A phenylalanine, next to last in its chain, is the only aromatic residue at the site considered here, a surface built from helices and neighbouring loops. The target is a methylated-DNA-[protein]-cysteine S-methyltransferase DNA binding domain-containing protein from the Microgenomates group, and the binder is a 112-residue nanobody.

Target sequence: MKLDKVFEIVSKIPKGKVMTYGQIAKILDTNPRLVGFALHRNKDIEKVPCHRVVKSDGHLATGYAHGGIEKQRDKLEQEGILFAGNRIDLQKSLFS

Starting nanobody: EVQLVESGGGLVQAGGSLRLSCVASGIPVRFNTMAWYRQPPGNERDWVATIMHDLPIYADSVKGRFTVSRDNAKNTLYLQMNSLEPEDTATYYCWDYQNDIWGQGTLVTVSS

Here is the predicted structure of the unmutated complex.
Amino acid sequence: MKLDKVFEIVSKIPKGKVMTYGQIAKILDTNPRLVGFALHRNKDIEKVPCHRVVKSDGHLATGYAHGGIEKQRDKLEQEGILFAGNRIDLQKSLFS
Amino acid sequence: EVQLVESGGGLVQAGGSLRLSCVASGIPVRFNTMAWYRQPPGNERDWVATIMHDLPIYADSVKGRFTVSRDNAKNTLYLQMNSLEPEDTATYYCWDYQNDIWGQGTLVTVSS
């Protein structure tokens, strides 16, 4: 699986929405760990907003490469994503 | 019951065009994430294109040559394939993400 396919999908996630690692993995016929690996190597967070990719349970992944969970949460909140505790309401925020 | 039925495959000369159709029943195609895959002879199934809402996404090998679209009135997903190459020879499958349902496939053969 090529890194650029993950980046292409993620680049299309609109502000105020998220996708899950599992969702992307299923589209690309791969597994969520490989999606996470690809996003960890993202060099251009303005073109590829990897902060908009979250776990299937609505929690943020501990391995967000550009400042960790707190930075990822800050970015998502600035974009209008609402958290209940440490979890995003995927019914409201999931791009599908 | 959700079913997907592909059609439009056939034999075509290199450089030619085909349009594949995937007629869905039991679901509306309008809001679903749907995709096209292909399985070349003797190889694993490869991702070709996905449409999410109104957003098409393509594999690099087909970008600029293939177009995915849908017709909500006919409940049909399309794959327009232009500038076909022998490497495009495969059985093409339609897939629905929400139900994890595949069609039966339609064979495309591109001769040189």

Every structure and every effect on binding described here comes from computation, not experiment. Residues are numbered sequentially along each chain, without an antibody numbering scheme. Each design is made from, and compared with, the best one so far, called the parent.

## Design 1: I57L

With I57L in place, the target is predicted to be engaged better than by the starting nanobody. The start has no reliable bound model, whereas the new L57, in CDR2, rests against target E8 and I9. Moving the side chain's branch away from the backbone may ease its fit against this helix, though there are no earlier contacts for comparison. This design becomes the parent.

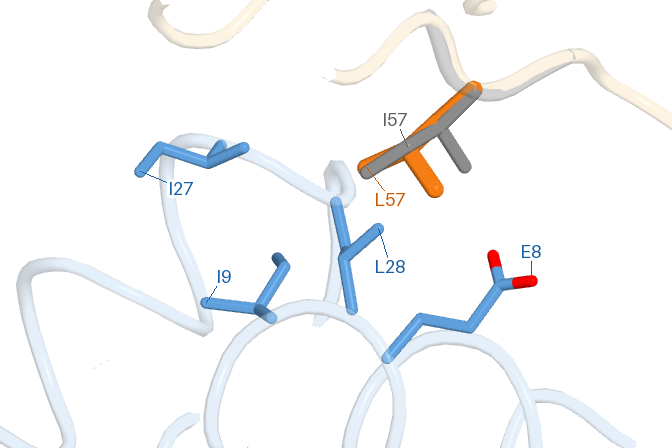
I57L with the old binder laid onto the new pose, showing the old side chain in gray, the new one in orange and target E8, I9, I27 and L28 in blue. Here and below, any dashes link polar atoms that lie close in one sampled model; the text counts only contacts that most of the models share.

## Design 2: N32H+L57V

The N32H+L57V variant loses predicted affinity. Binder V57 keeps the leucine's contacts with target E8 and I9 and adds K12, while CDR1 position 32 makes no lasting contact as either residue. Elsewhere, binder H53 leaves target S96, which may contribute to the loss. The parent stays.

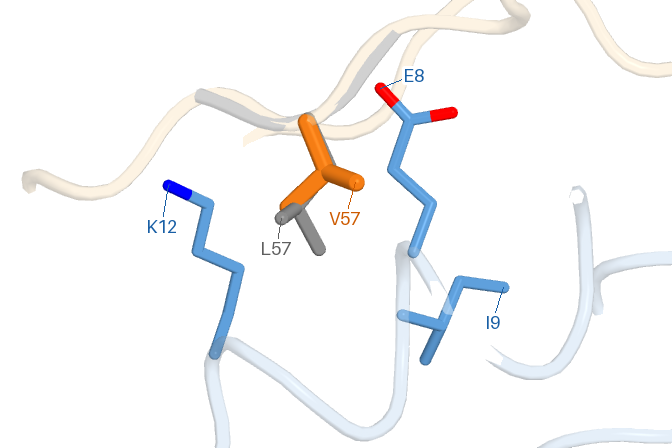
L57V beside target E8, I9 and K12, with the old binder laid onto the new pose.

## Design 3: F31L+D100L

F31L+D100L amounts to a large loss for predicted binding. In the parent, D100 of CDR3 forms a salt bridge with target K26, and F31 of CDR1 only grazes target S96. The variant cannot be placed reliably. Leucine offers the lysine no countercharge, a plausible cost, but the substitutions are not tested apart. Neither is kept.

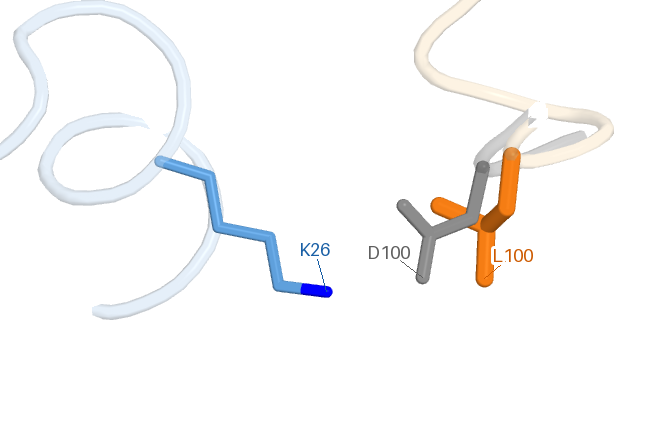
D100L beside target K26.

## Design 4: P28L+M52F

P28L+M52F registers as an expected gain in affinity. Binder M52, in CDR2, lies against a nonpolar patch of target I9, M19 and F95, and the phenylalanine extends that contact to I27. Binder Y37 also gains a hydrogen bond to target D29, and binder D54 a salt bridge with target K12. CDR1 position 28 has no steady contact before or after, although removing its proline could act through the loop's shape. Both substitutions are carried forward.

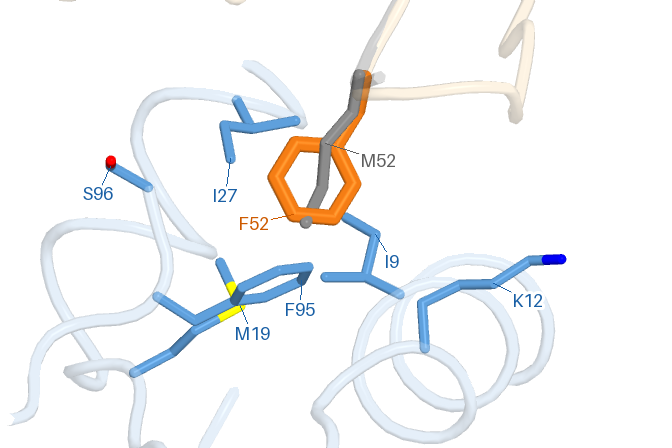
M52F among target I9, K12, M19, I27, F95 and S96.

## Design 5: L55F

Modelled binding deteriorates after L55F. The CDR2 leucine lies on target E8 and I9, but the ring settles against K12 instead. Binder D54 loses its salt bridge to that lysine, and binder K63 comes near the like charge of target K5. The ring seems too bulky for the leucine's place on the helix, and L55 is retained.

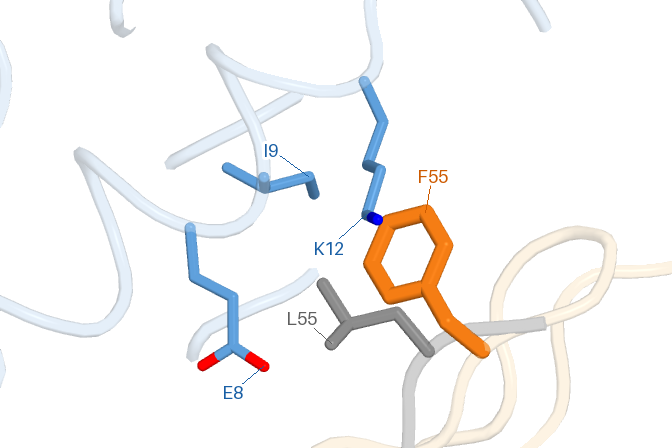
L55F beside target E8, I9 and K12.

## Design 6: N32H+L57V

With N32H+L57V in place, the target is predicted to be engaged better than by the parent. Binder position 57 exchanges target K5 and I9 for target L28, H32 makes no persistent contact, and binder D100 loses its salt bridge with target K26. These contacts do not readily explain the gain. The same pair was unfavorable before P28L+M52F, so its effect evidently depends on the surrounding sequence. Both substitutions join the parent.

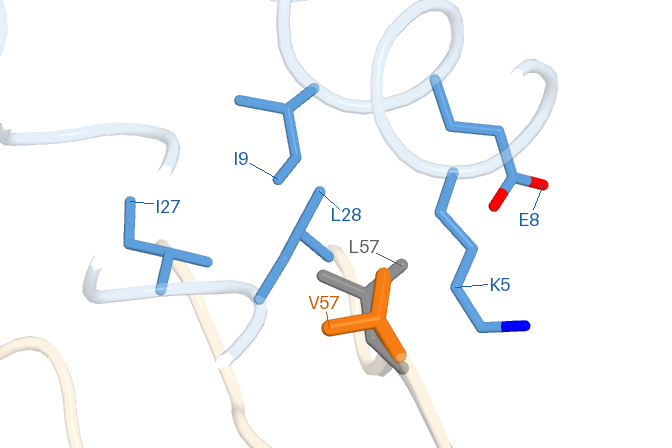
L57V among target K5, E8, I9, I27 and L28.

## Design 7: F52M+P56G

F52M+P56G counts as a gain for computed binding. The restored methionine holds target I9, M19 and F95 but gives up I27, which binder T33 now meets. G56 brushes target E8, where the proline had no regular partner. Binder W47 gains target K2 and binder V57 gains target K5, although the bridge from binder D54 to target K12 goes. A more flexible CDR2 may let the whole face settle, but neither substitution can be credited alone. This is the new parent.

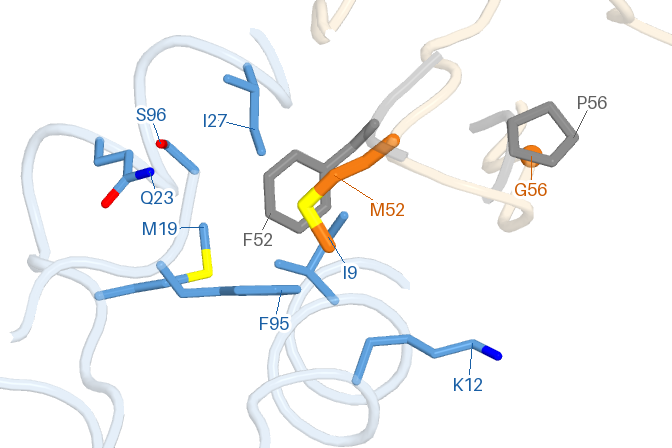
F52M+P56G with target I9, K12, M19, Q23, I27, F95 and S96.

## Design 8: G56H+D100P

The G56H+D100P variant suffers a large drop in predicted affinity. In this parent, binder D100 again pairs with target K26, and G56 lies just within reach of target E8. The variant has no dependable bound arrangement. Proline removes the charge and constrains CDR3, while histidine adds bulk to CDR2, and either could be responsible. The parent is unchanged.

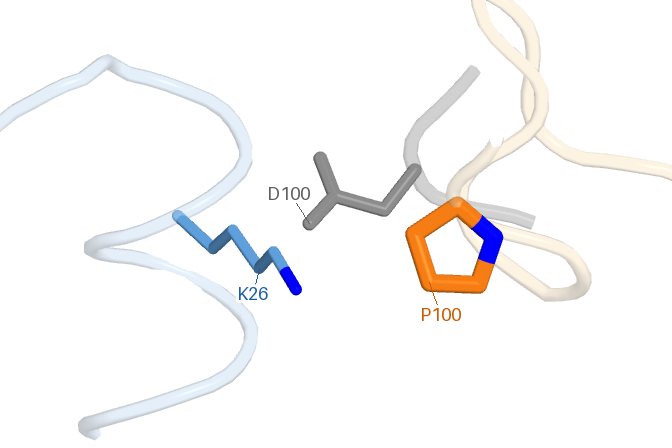
D100P beside target K26.

## Design 9: M52L+Y97D

For M52L+Y97D, the prediction is a large loss of affinity. Binder M52 covers target I9, M19 and F95, and Y97 of CDR3 lies across target Q23, K26 and I27. No convincing complex emerges once they are replaced. Aspartate lacks the ring's broad packing surface, and branched leucine may fit the patch less well than methionine. Both are discarded.

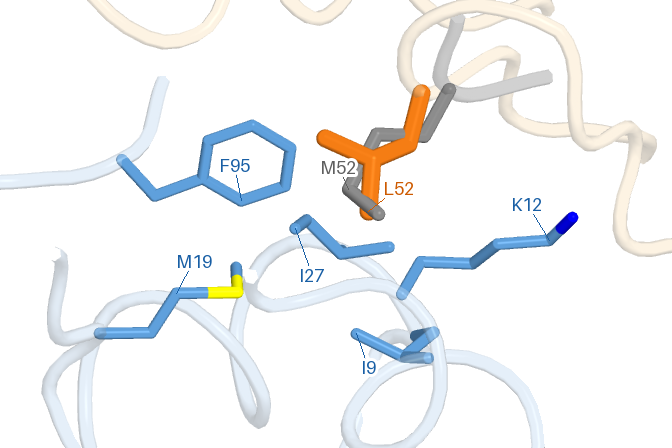
M52L among target I9, K12, M19, I27 and F95.

## Design 10: G56R+Y97R

Predicted binding deteriorates sharply after G56R+Y97R. The parent's G56 skims target E8 and its Y97 spans target Q23, K26 and I27, but the variant's placement is uncertain. Added positive charge probably suits this lysine-rich site poorly, and loss of the tyrosine ring may matter in itself. Neither arginine is kept.

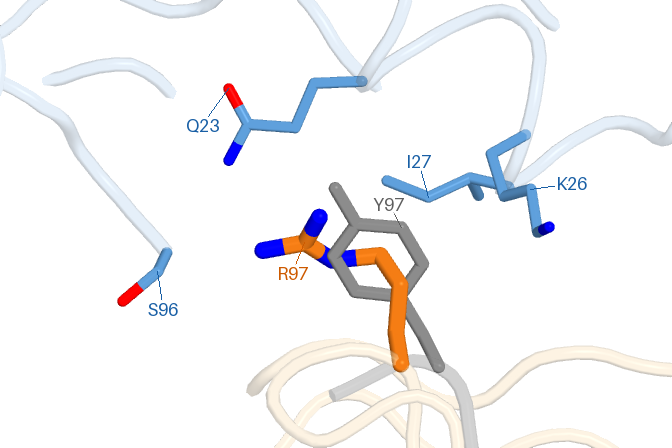
Y97R near target Q23, K26, I27 and S96.

## Design 11: L28P+V57I

With L28P+V57I in place, modelled engagement is far worse than the parent's. Binder position 28 still has no steady partner. I57 keeps target K5 and I9 but loses the valine's contact with target L28. Two framework residues also let go: Y37 loses its hydrogen bond to target D29, and K63 its salt bridge with target E8. The extra carbon may displace the binder, though the proline could contribute. The parent stands.

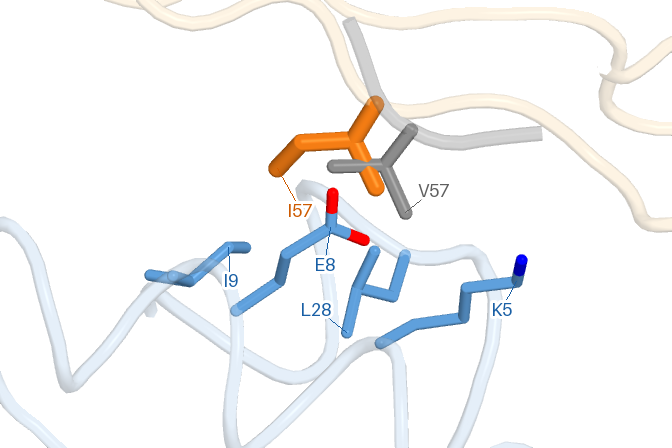
V57I among target K5, E8, I9 and L28.

## Design 12: T33Y+W95S

T33Y+W95S is, by computation, a large loss for binding. In the parent, T33 of CDR1 touches target I27 and W95 of CDR3 leans on target K26. The variant finds no well-defined position. Tyrosine may crowd a space that suits threonine, while serine cannot replace an indole along the lysine's hydrocarbon chain. Neither goes forward.

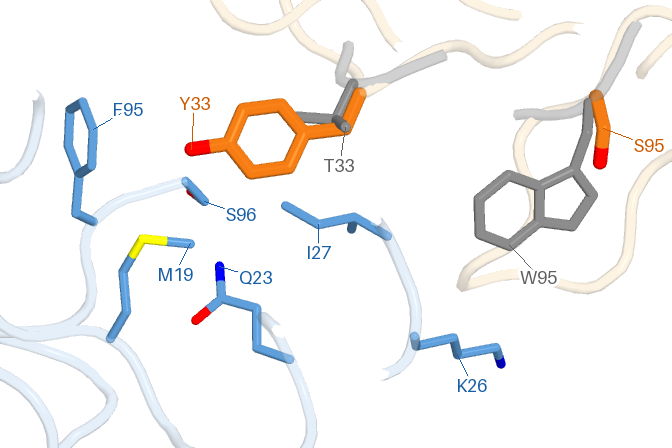
T33Y+W95S laid onto the parent's pose, with target M19, Q23, K26, I27, F95 and S96.

## Design 13: R30E+H53G

The R30E+H53G variant is expected to bind far more weakly. H53, in CDR2, packs against target F95 and S96 and hydrogen-bonds to the S96 backbone, and glycine keeps none of this. The bridge from binder K63 to target E8 also disappears. Since CDR1 position 30 has no stable contact in either form, the missing histidine is the likelier cause, although the charge reversal is not excluded. The parent stays.

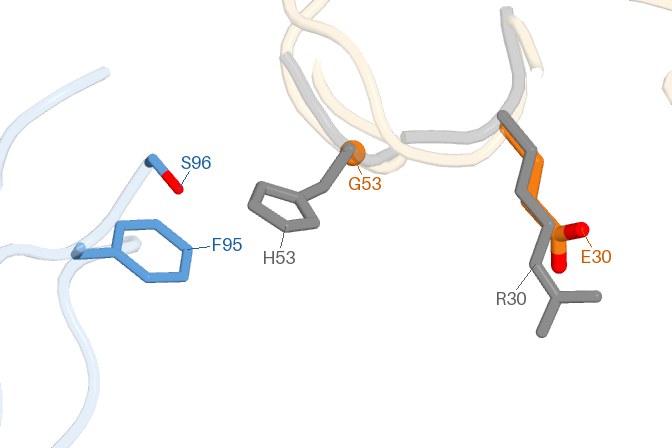
R30E+H53G with target F95 and S96.

## Design 14: H53S+W95D

H53S+W95D registers as a steep fall in predicted affinity. It removes both the imidazole that holds target F95 and S96 and the indole that lies on target K26, and no trustworthy bound model remains. Aspartate could in principle pair with the lysine, but that prospect apparently does not offset the lost rings. Both substitutions are dropped.

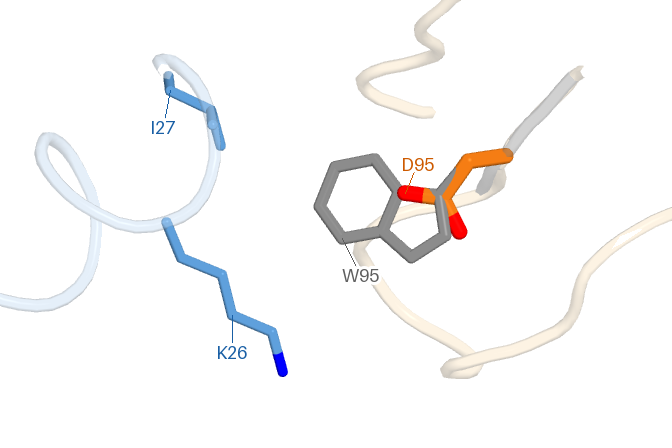
W95D laid onto the parent's pose, beside target K26 and I27.

## Design 15: D54E+V57I

Computed binding deteriorates greatly after D54E+V57I. Neither acid at CDR2 position 54 holds a steady contact, and I57 meets target K5, I9 and L28 just as valine does, so local contacts explain little. Farther away, binder Y37 and K63 again lose target D29 and E8, respectively. That recurrence suggests the shared isoleucine is at fault, without isolating it. The parent is retained.

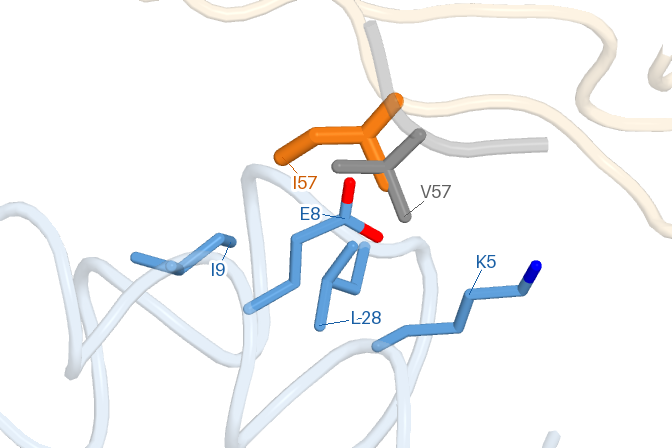
V57I beside target K5, E8, I9 and L28.

## Design 16: T33G+Y97F

With T33G+Y97F in place, the target is predicted to be engaged far less well. Both parent residues touch target I27, and Y97 also reaches target Q23 and K26. The variant cannot be positioned with confidence. Phenylalanine keeps the ring, so the cost may lie in the missing hydroxyl, the lost threonine packing or a looser CDR1. Neither substitution is adopted.

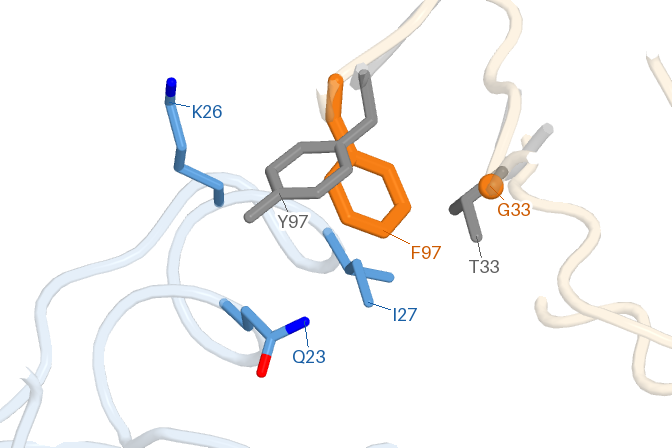
T33G+Y97F with target Q23, K26 and I27.

## Design 17: V57L

The V57L variant loses much of its predicted affinity. Leucine keeps target K5 and I9 but trades L28 for E8, and the links from binder Y37 to target D29 and binder K63 to target E8 break. Here position 57 alone accounts for the result. Leucine improved on the starting isoleucine, but in the present arrangement it seems too large to let the framework seat closely. V57 stays.

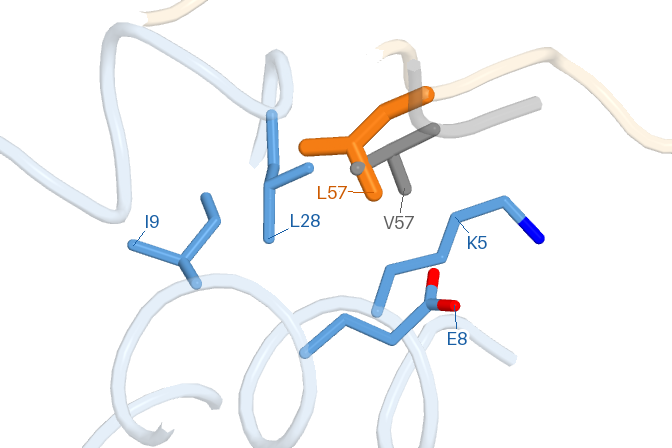
V57L among target K5, E8, I9 and L28.

## Design 18: L55R+V57L

L55R+V57L amounts to a large loss for modelled binding. The parent's L55 lies along target E8, I9 and K12, and its V57 against target K5, I9 and L28, while the variant has no credible placement. Arginine might be repelled by target K12, but V57L is already very costly alone, so the arginine's share is unknown. Neither is kept.

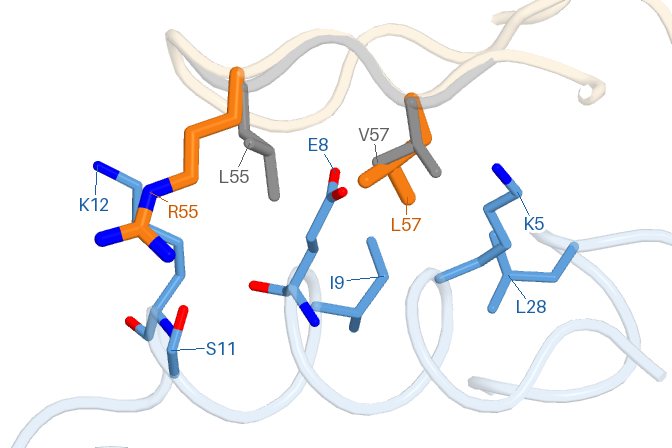
L55R+V57L laid onto the parent's pose, with target K5, E8, I9, S11, K12 and L28.

## The resulting interface

The best design overall is design 7, which differs from the start by P28L+N32H+P56G+I57V. It is predicted to bind far better than the start, with a confidently modelled interface.

Final nanobody: EVQLVESGGGLVQAGGSLRLSCVASGILVRFHTMAWYRQPPGNERDWVATIMHDLGVYADSVKGRFTVSRDNAKNTLYLQMNSLEPEDTATYYCWDYQNDIWGQGTLVTVSS

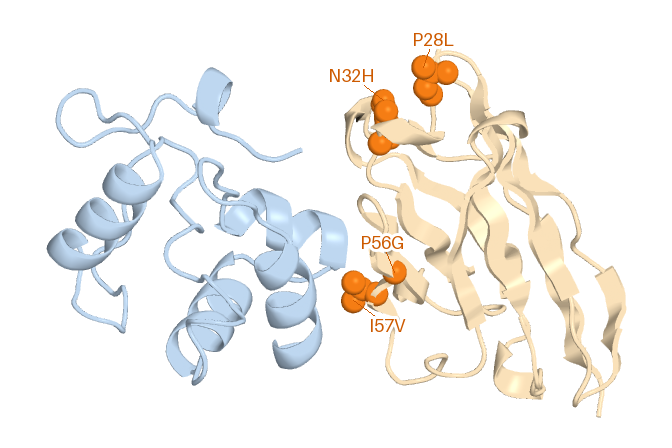
The final complex, with the target pale blue, the binder pale orange and side chains that differ from the start as orange spheres.

The predictions favor nonpolar CDR2 side chains of closely matched size. Binder M52 covers target I9, M19 and F95, a patch that also accepts phenylalanine. Binder L55 follows target E8, I9 and K12, and V57 fits among target K5, I9 and L28, with a flexible glycine between the two. The preference for valine depends on context, appearing only after other positions change.

Around this core, the models favor rings: binder H53 at the target's C terminus, W95 and Y97 at target K26, and framework W47 against target K2, L28 and D29. The small T33 and T50 of the binder meet target I27, with T50 hydrogen-bonding to its backbone. Polar links complete the face, from binder Y37 to target D29, D60 and the Y58 backbone to target K5, K63 to target E8, and D100 to target K26, although binder D60 also sits near the like charge of target D4. Most of these positions are varied only in pairs or not at all, so their individual weights are uncertain.

On these predictions, a binder does best to keep its rings at 53, 95 and 97, threonine at 33 and an acid at 100. It should avoid added arginines facing the target's lysines, phenylalanine at 55 and, in this arrangement, leucine or isoleucine in place of the compact valine at 57.